The target is an SCP2 domain-containing protein from an Acidimicrobiales bacterium: MSPYPFLSPEWIEAAQAIREEYRDQVPPPTIVVRANVVLRDVPFGDGELYGFVDTSDGAMILEPGALDDPEVTITTDYATAHALFVSQDASKLMESFMLGKILITGDVAKVLALSPKVEPDQASLAQEIGERLEAITAG

The starting design is a 91-residue minibinder: GLLPIGFRAIDPDGRESAVIQLNDLDTGEVYIVVVEYETLVAFLINSDGRVDRRLQITQEKKQALTRRFLSIDEEESARDVYEQMYRLLAS

A model of the two together, with the target as the first chain:
Amino acid sequence: MSPYPFLSPEWIEAAQAIREEYRDQVPPPTIVVRANVVLRDVPFGDGELYGFVDTSDGAMILEPGALDDPEVTITTDYATAHALFVSQDASKLMESFMLGKILITGDVAKVLALSPKVEPDQASLAQEIGERLEAITAG
Amino acid sequence: GLLPIGFRAIDPDGRESAVIQLNDLDTGEVYIVVVEYETLVAFLINSDGRVDRRLQITQEKKQALTRRFLSIDEEESARDVYEQMYRLLAS
């Protein structure tokens, strides 16, 4: 059984530790982006989560909180975020698109930059990191 | 495998688009199809980040694009799906 619910405080701490383990092996993002993330229908807390991504220090990591002046805001629900970042469930993601569950406002070009290209010789590293993240995730 | 991601985007001017990202997890290539709702202009963005094509499409072709997206098999290559989407939109 995986130890932590996706995006719980314990999960975030464990995910950050995994990121630090690989920091020197992962190439820095090619573009700096400042994005807020809003998640709805969260099964714990008050039902919403707020996080942000700021790639100015060379890493793409979701941190709790919010930027005061983000370039873009990504709004989705917890189940869709889990399908995207944990299970990588293409059927669920395609259903989420049909139901309008992923909305991005602001500088759309910055959202496109959040999907960095992975060279084929680095694909095994990305898979390894994904497997590590799935292993710490309940469900 | 192929991880398809679709989302709706609204820019600061209020212009709304549908965005399809075709992420090839085997090659690391990413292909993007954007359809602007009000104008029905489609942009096809190659894996090097350059706009390959800019097309005026119909609502019927936009619907066909959505059906193709929903029928993606995870074992397809992103490049092949991207080119099929172009042919669909250009037909």
């Amino acid at each position: 059984m995986s130890p932590y619910p996706f995006l719980s405080p314990e999960w975030i701490e464990a995910a950050q530790a995994i990121r630090e383990e690989y920091r020197d092996q992962v190439p820095p993002p090619t573009i700096v982006v400042r994005a807020n993330v809003v998640l709805r229908d969260v099964p714990f807390g008050d039902g919403e989560l707020y996080g942000f991504v700021d790639t100015s220090d060379g890493a793409m990591i979701l941190e709790p909180g919010a930027l005061d002046d983000p370039e873009v805001t990504i709004t989705t629900d917890y189940a869709t975020a889990h399908a995207l970042f944990v299970s990588q469930d293409a059927s669920k993601l395609m259903e989420s698109f049909m139901l309008g569950k992923i909305l991005i406002t602001g500088d759309v070009a910055k959202v496109l930059a959040l999907s960095p290209k992975v060279e084929p010789d680095q694909a095994s590293l990305a898979q390894e990191i994904g497997e590590r993240l799935e292993a710490i995730t309940a469900g | 495998g192929l991880l398809p991601i679709g989302f709706r985007a609204i820019d600061p001017d209020g212009r709304e688009s549908a965005v399809i990202q075709l992420n090839d997890l085997d090659t690391g290539e990413v292909y993007i199809v954007v359809v602007e709702y009000e104008t029905l202009v489609a942009f096809l963005i190659n894996s090097d980040g350059r706009v390959d094509r800019r097309l005026q499409i119909t609502q019927e072709k936009k619907q066909a694009l959505t059906r193709r997206f929903l029928s993606i098999d995870e074992e397809e290559s992103a490049r092949d799906v991207y080119e099929q989407m172009y042919r669909l939109l250009a037909s």

The site combines an exposed strand edge with a hydrophobic helical surface. Binder R8 and I10 pair with that edge through backbone hydrogen bonds to target I102, I104 and G106. Binder L3, P4 and I5 cover the patch around target L84, A90 and L93, while F69 and L70, on the binder's first helix, meet target M94, F97 and M98.

All structures and binding outcomes here are predictions, with no measurements behind them.

## Mutant 1: L70F

L70F is predicted to bind far worse than the starting design. The leucine rests against target M94 and M98, and with phenylalanine no reliable complex emerges. A rigid ring may fit poorly against those methionines.

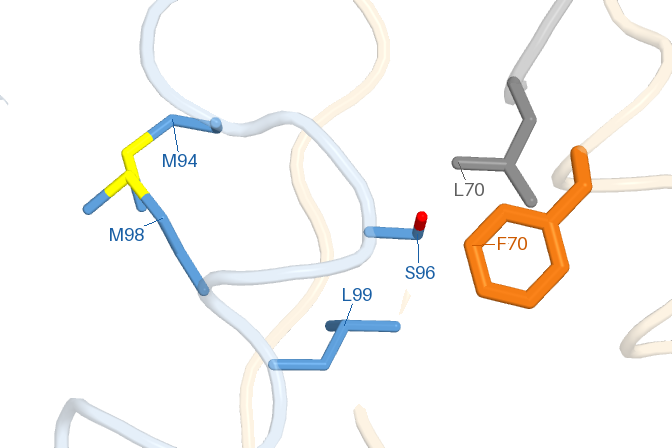
L70F beside target M94, S96, M98 and L99, with the old side chain gray, the new one orange and target residues blue. Dashes in these pictures mark polar contacts in a single prediction; a bond that most other predictions lack is treated as absent in the text.

## Mutant 2: F7S/F69Y/L70I

F7S/F69Y/L70I comes out far behind in the prediction, without a convincing bound structure. Serine removes the ring covering target I102 and I104, tyrosine brings a hydroxyl toward target M94 and F97, and isoleucine adds branching next to the helix backbone. Any of these could be responsible.

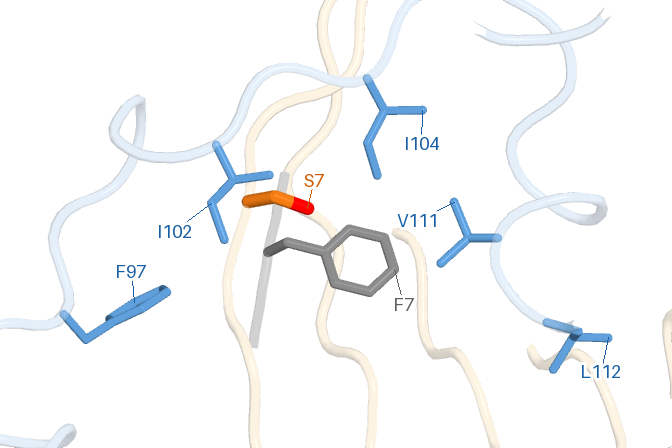
F7S with target F97, I102, I104, V111 and L112.

## Mutant 3: L70M

L70M is expected to be a stronger binder. Methionine keeps the contacts with target M94 and M98, and its flexible, unbranched chain may settle against them more easily. Elsewhere, binder V19 now reaches target L112 and binder T66 reaches target M98, though binder Q21 loses its hydrogen bond to target S115. This becomes the best design so far.

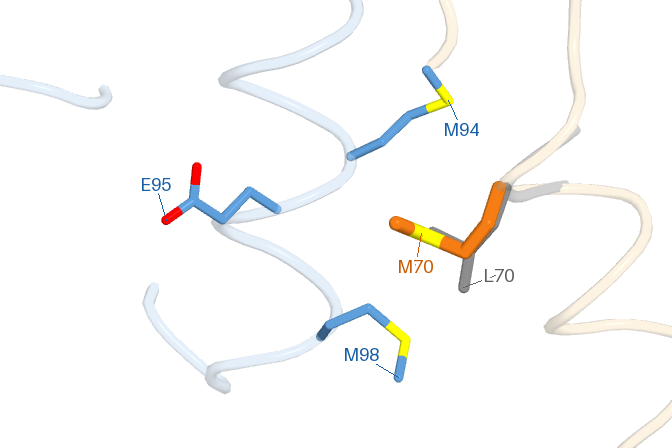
L70M with target M94, E95 and M98.

## Mutant 4: P12I/L25Q

With P12I/L25Q, predicted binding is much worse than with L70M alone. Unlike proline, isoleucine has a backbone NH, and it gains a backbone hydrogen bond to target G106, while the glutamine bonds to target Q88. However, binder L3 and P4 both lose contact with target A90, which may outweigh the new bonds.

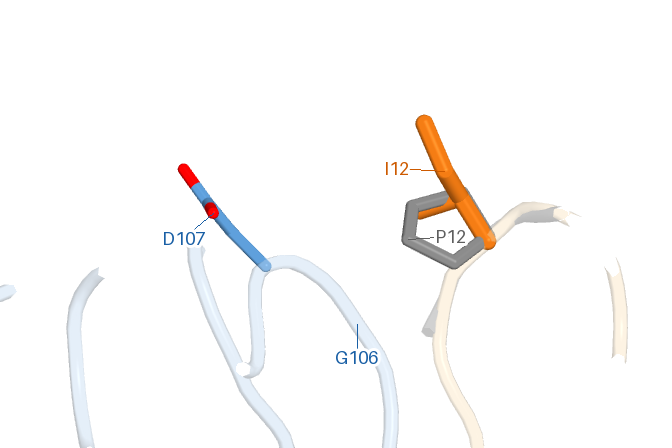
P12I near target G106 and D107.

## Mutant 5: K62F/M70L

K62F/M70L falls far behind in the prediction, and its placement on the target is uncertain. Undoing the methionine beside target M94 and M98 probably costs something. Binder K62 has no lasting target contact, so the interface says little about the phenylalanine's role.

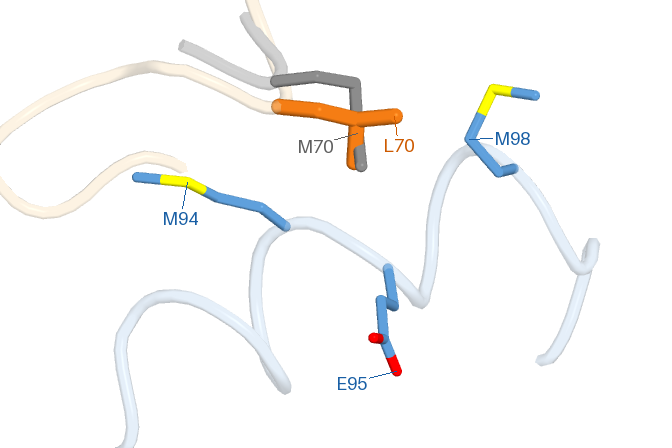
M70L with target M94, E95 and M98.

## Mutant 6: I10M/I32L/I72V

I10M/I32L/I72V is expected to be a much weaker binder. Binder position 10 keeps its backbone bonds but loses its side-chain contact with target L103, perhaps because beta-branched isoleucine suits this strand better. The other two positions keep their contacts, yet binder L3 slips from target Q88 and A90, and binder V19 from target L112.

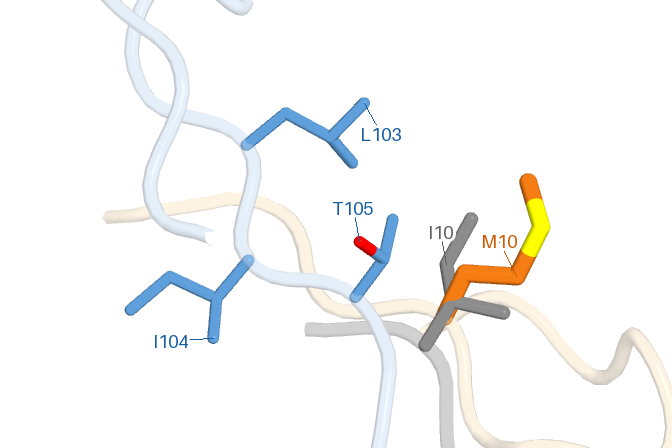
I10M alongside target L103, I104 and T105.

## Mutant 7: R8K/G28Q

The prediction puts R8K/G28Q far behind, with no dependable binding mode. Binder R8 pairs with the target strand and leans on target L103. Lysine keeps the charge but may not reproduce that fit, and glutamine could crowd a spot where glycine just grazes target P116, K117 and V118.

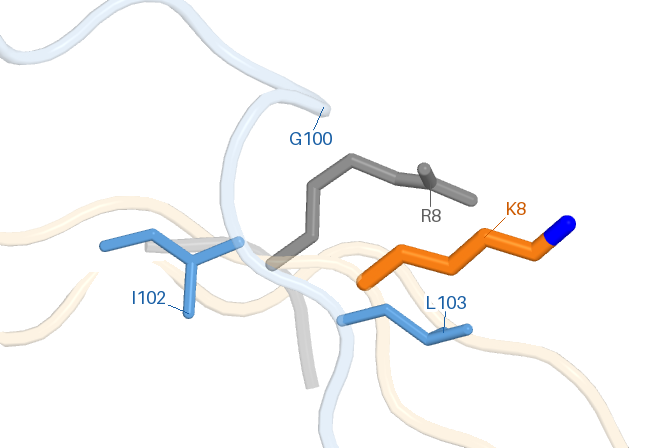
R8K near target G100, I102 and L103.

## Mutant 8: G1R/D52E

G1R/D52E is predicted to bind better. Neither position holds a steady target contact before or after, so the contacts do not explain the gain. Both mutations join L70M in the best design so far.

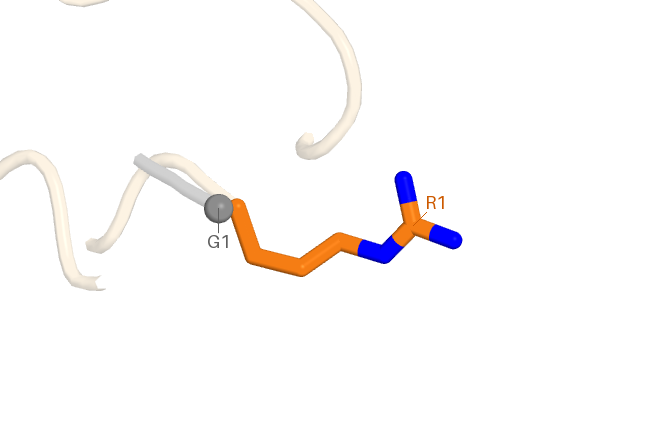
G1R, with no target residue close enough to draw.

## Mutant 9: L40G

L40G comes out far behind the new best design in the prediction. Neither residue engages the target. Glycine removes a hydrophobic side chain and loosens a strand, so the cost may lie in the binder's own fold.

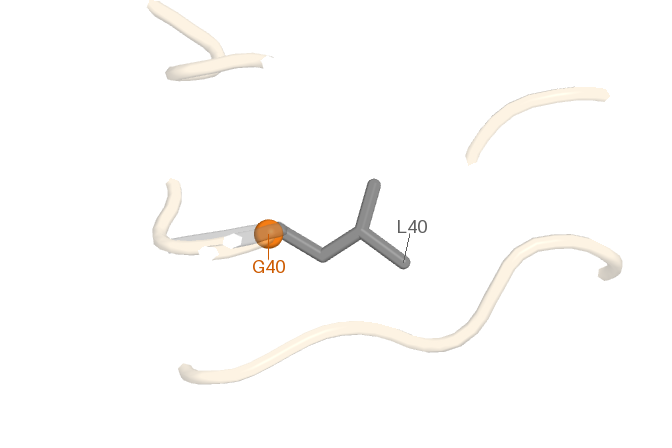
L40G, with the old binder laid onto the new pose and no target residue near enough to draw.

## Mutant 10: F69Y/M70W

F69Y/M70W is predicted to bind far worse, and no trustworthy complex forms. The original pair covers target M94, F97 and M98. An added hydroxyl and a bulky indole could each disturb that hydrophobic fit.

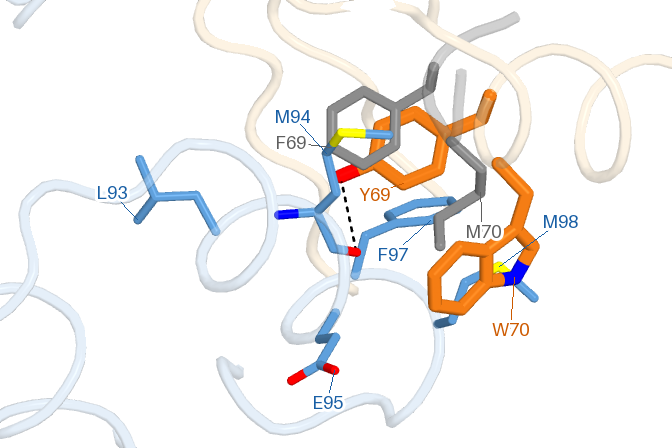
M70W and F69Y with target L93, M94, E95, F97 and M98.

## Mutant 11: R8L

R8L is expected to be a far weaker binder, with no well-defined position on the target. Leucine could in principle make the same backbone bonds to target I102 and I104, so the arginine side chain itself seems to matter, perhaps through its reach across target L103 or its polar tip.

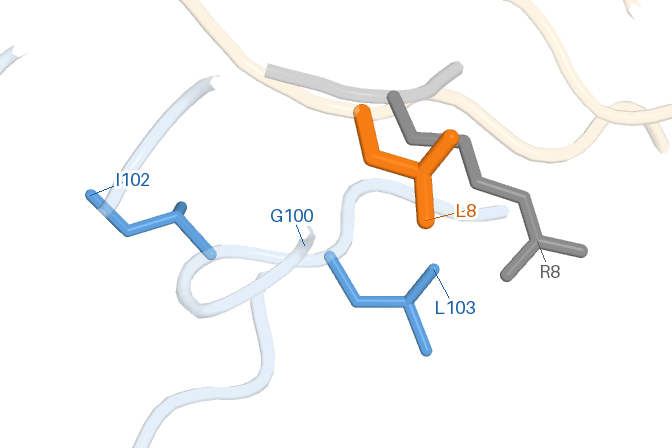
R8L near target G100, I102 and L103.

## Mutant 12: D11E/M70L

For D11E/M70L, predicted binding is much worse and the bound arrangement is unresolved. Binder D11 only brushes target G106, while M70 lies against target M94 and M98. Losing methionine is a plausible contributor, though the starting design docks with leucine there, so it may not be the whole cause.

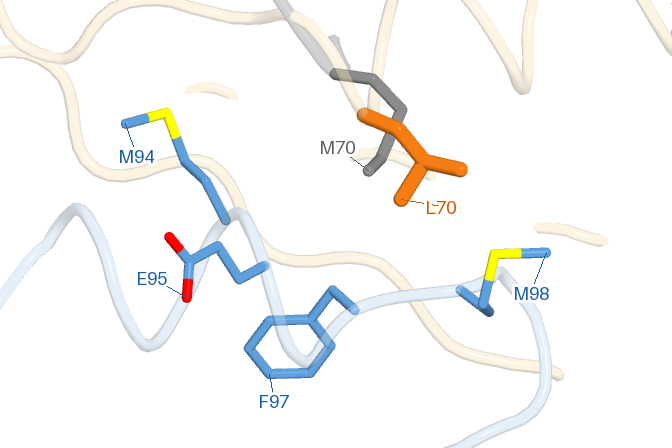
M70L with target M94, E95, F97 and M98.

## Mutant 13: G6A/P12L/E75D

G6A/P12L/E75D lands far behind in the prediction. The alanine reaches target L99, and the leucine bonds through its backbone to target G106 and touches target D107. But binder L3, A18 and T66 lose target A90, F97 and M98, respectively, and binder E74 approaches the like-charged target D89. Gains along the strand seem to come at the expense of the helical patch.

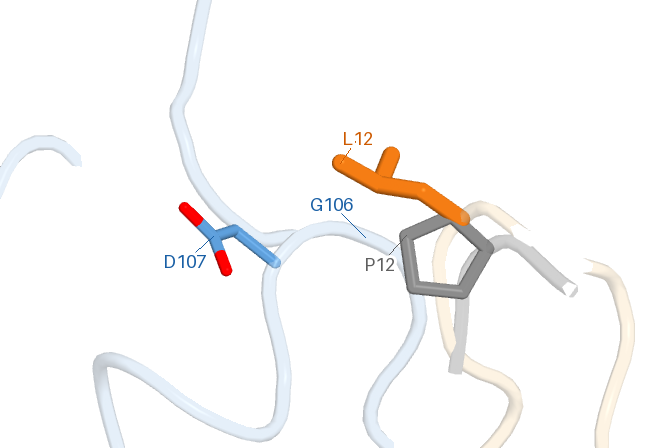
P12L near target G106 and D107.

## Mutant 14: L3E

L3E is predicted to bind much worse, leaving no credible complex. The leucine nestles against target Q88, A90 and L93. Glutamate would put a charge on this largely nonpolar patch, and nearby target D89 may repel it.

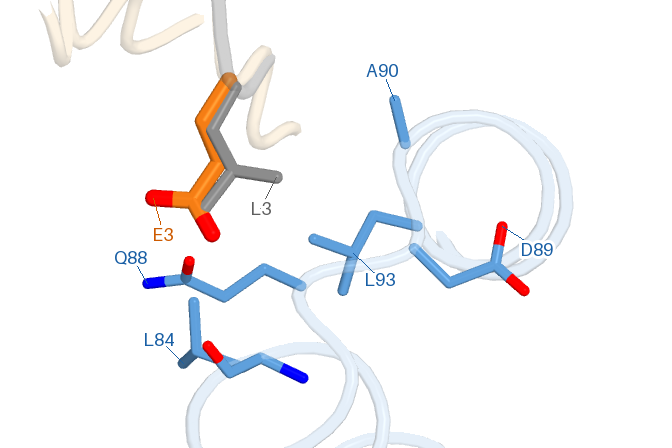
L3E laid onto the earlier design's pose, with target L84, Q88, D89, A90 and L93.

## Mutant 15: D11H

D11H comes out about level in the prediction. Histidine rests on target V108, where aspartate only skims target G106. The new contact brings no clear benefit, and the mutation is not carried forward.

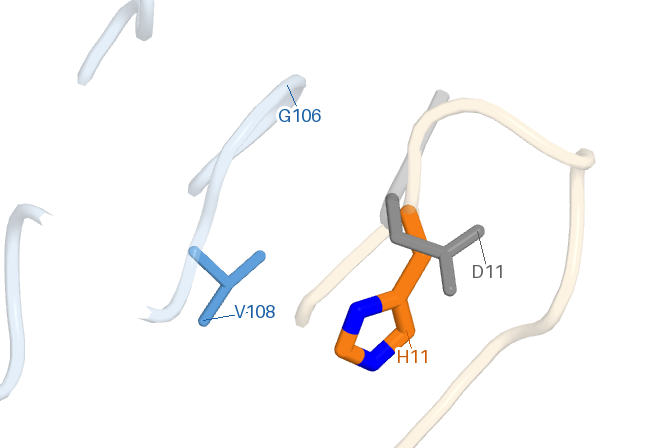
D11H with target G106 and V108.

## Mutant 16: G6A/I10R/L25D

G6A/I10R/L25D is expected to be a much weaker binder, and it cannot be placed reliably. Arginine replaces a hydrophobic partner of target L103, alanine adds bulk near target F97 and I102, and aspartate adds charge near target Q88. Their effects cannot be separated.

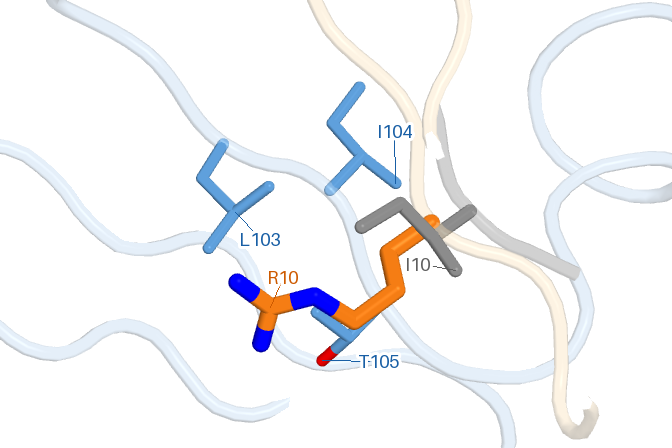
I10R alongside target L103, I104 and T105.

## Mutant 17: Q21L/Q63E/T66V

Q21L/Q63E/T66V comes out ahead in the prediction. Valine swaps threonine's hydroxyl for a methyl, plausibly a better match for target M98, which both touch. Binder L21 only grazes target L112, binder E63 makes no steady contact, and binder S47 gains a backbone hydrogen bond to target K117. No single mutation can take the credit, and all three are kept.

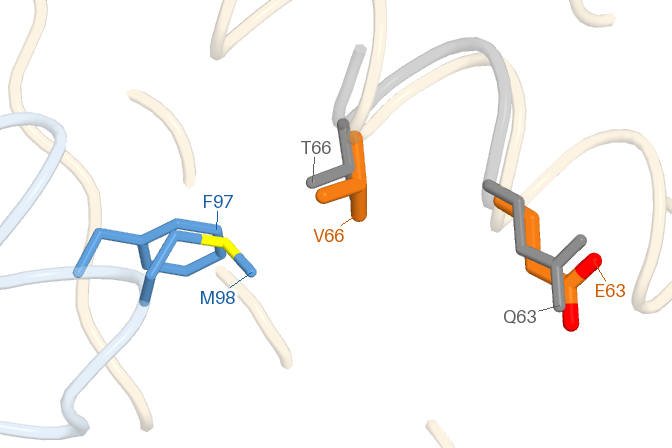
T66V and Q63E with target F97 and M98.

## Mutant 18: L2V/G6M

L2V/G6M is predicted to bind far worse than the best design so far, with no clear docking arrangement. Binder L2 barely reaches target A90. Binder G6 sits close to target F97 and I102, where a long methionine may lack room.

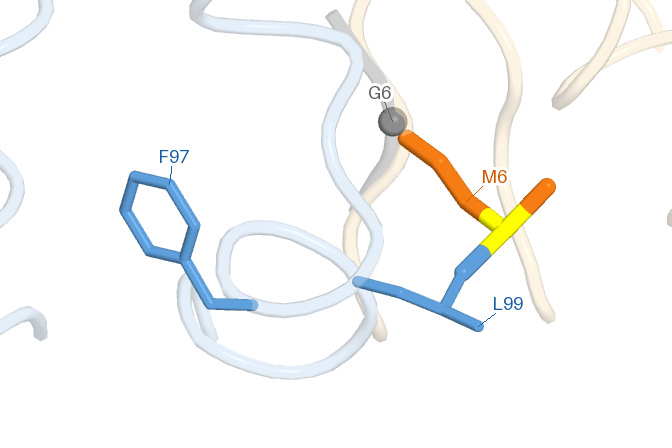
G6M near target F97 and L99.

## Mutant 19: R8N/V19K/I72Q

R8N/V19K/I72Q trails far behind in the prediction and yields no reliable complex. Asparagine shortens the side chain lying across target L103, while lysine and glutamine bring polar groups near target L112 and M94. Each could weaken the hydrophobic contact.

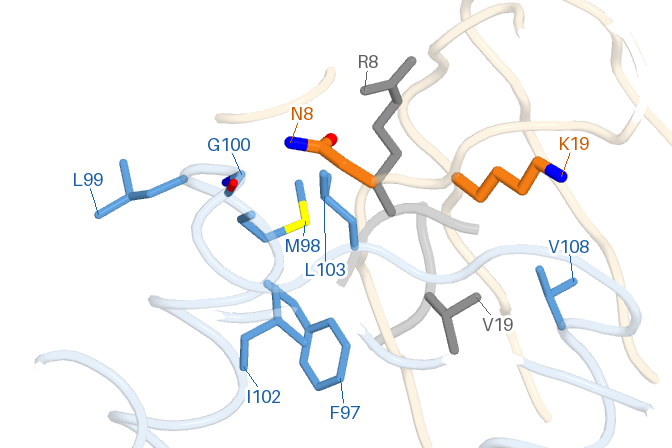
R8N and V19K with target F97, M98, I102, L103 and V108 among the residues drawn.

## The resulting design

The best design overall is mutant 17, which carries G1R/Q21L/D52E/Q63E/T66V/L70M and is predicted to bind far better than the start. In its confidently modelled interface, binder R1 also hydrogen-bonds to the backbone of target Q88, and binder D48 forms a salt bridge with target K117.

Its sequence is: RLLPIGFRAIDPDGRESAVILLNDLDTGEVYIVVVEYETLVAFLINSDGRVERRLQITQEKKEALVRRFMSIDEEESARDVYEQMYRLLAS

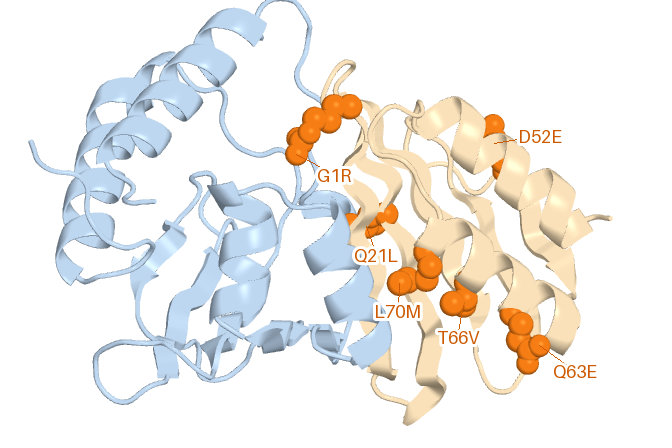
The final complex, with the target pale blue, the binder pale orange and side chains changed from the start as orange spheres.

## What this target wants

The predictions favor a binder strand paired with target I102 through G106, with arginine at binder position 8 and isoleucine at 10 lying against target L103. Hydrophobic binder L3, P4, I5, F7 and A9 cover the surface alongside, and binder I32 meets target L112. Against target M94, F97 and M98, the favored helix offers phenylalanine at 69, flexible methionine at 70 and, less certainly, valine at 66. Polar contacts with target Q88 and K117 complete the interface.

The clearest things to avoid in the binder, each tested alone, are glutamate at 3, leucine at 8, glycine at 40 and phenylalanine at 70. Replacing binder G6, P12 or F69 also fares badly, though only in combinations. New hydrogen bonds do not appear to pay when existing hydrophobic contacts are lost along the way.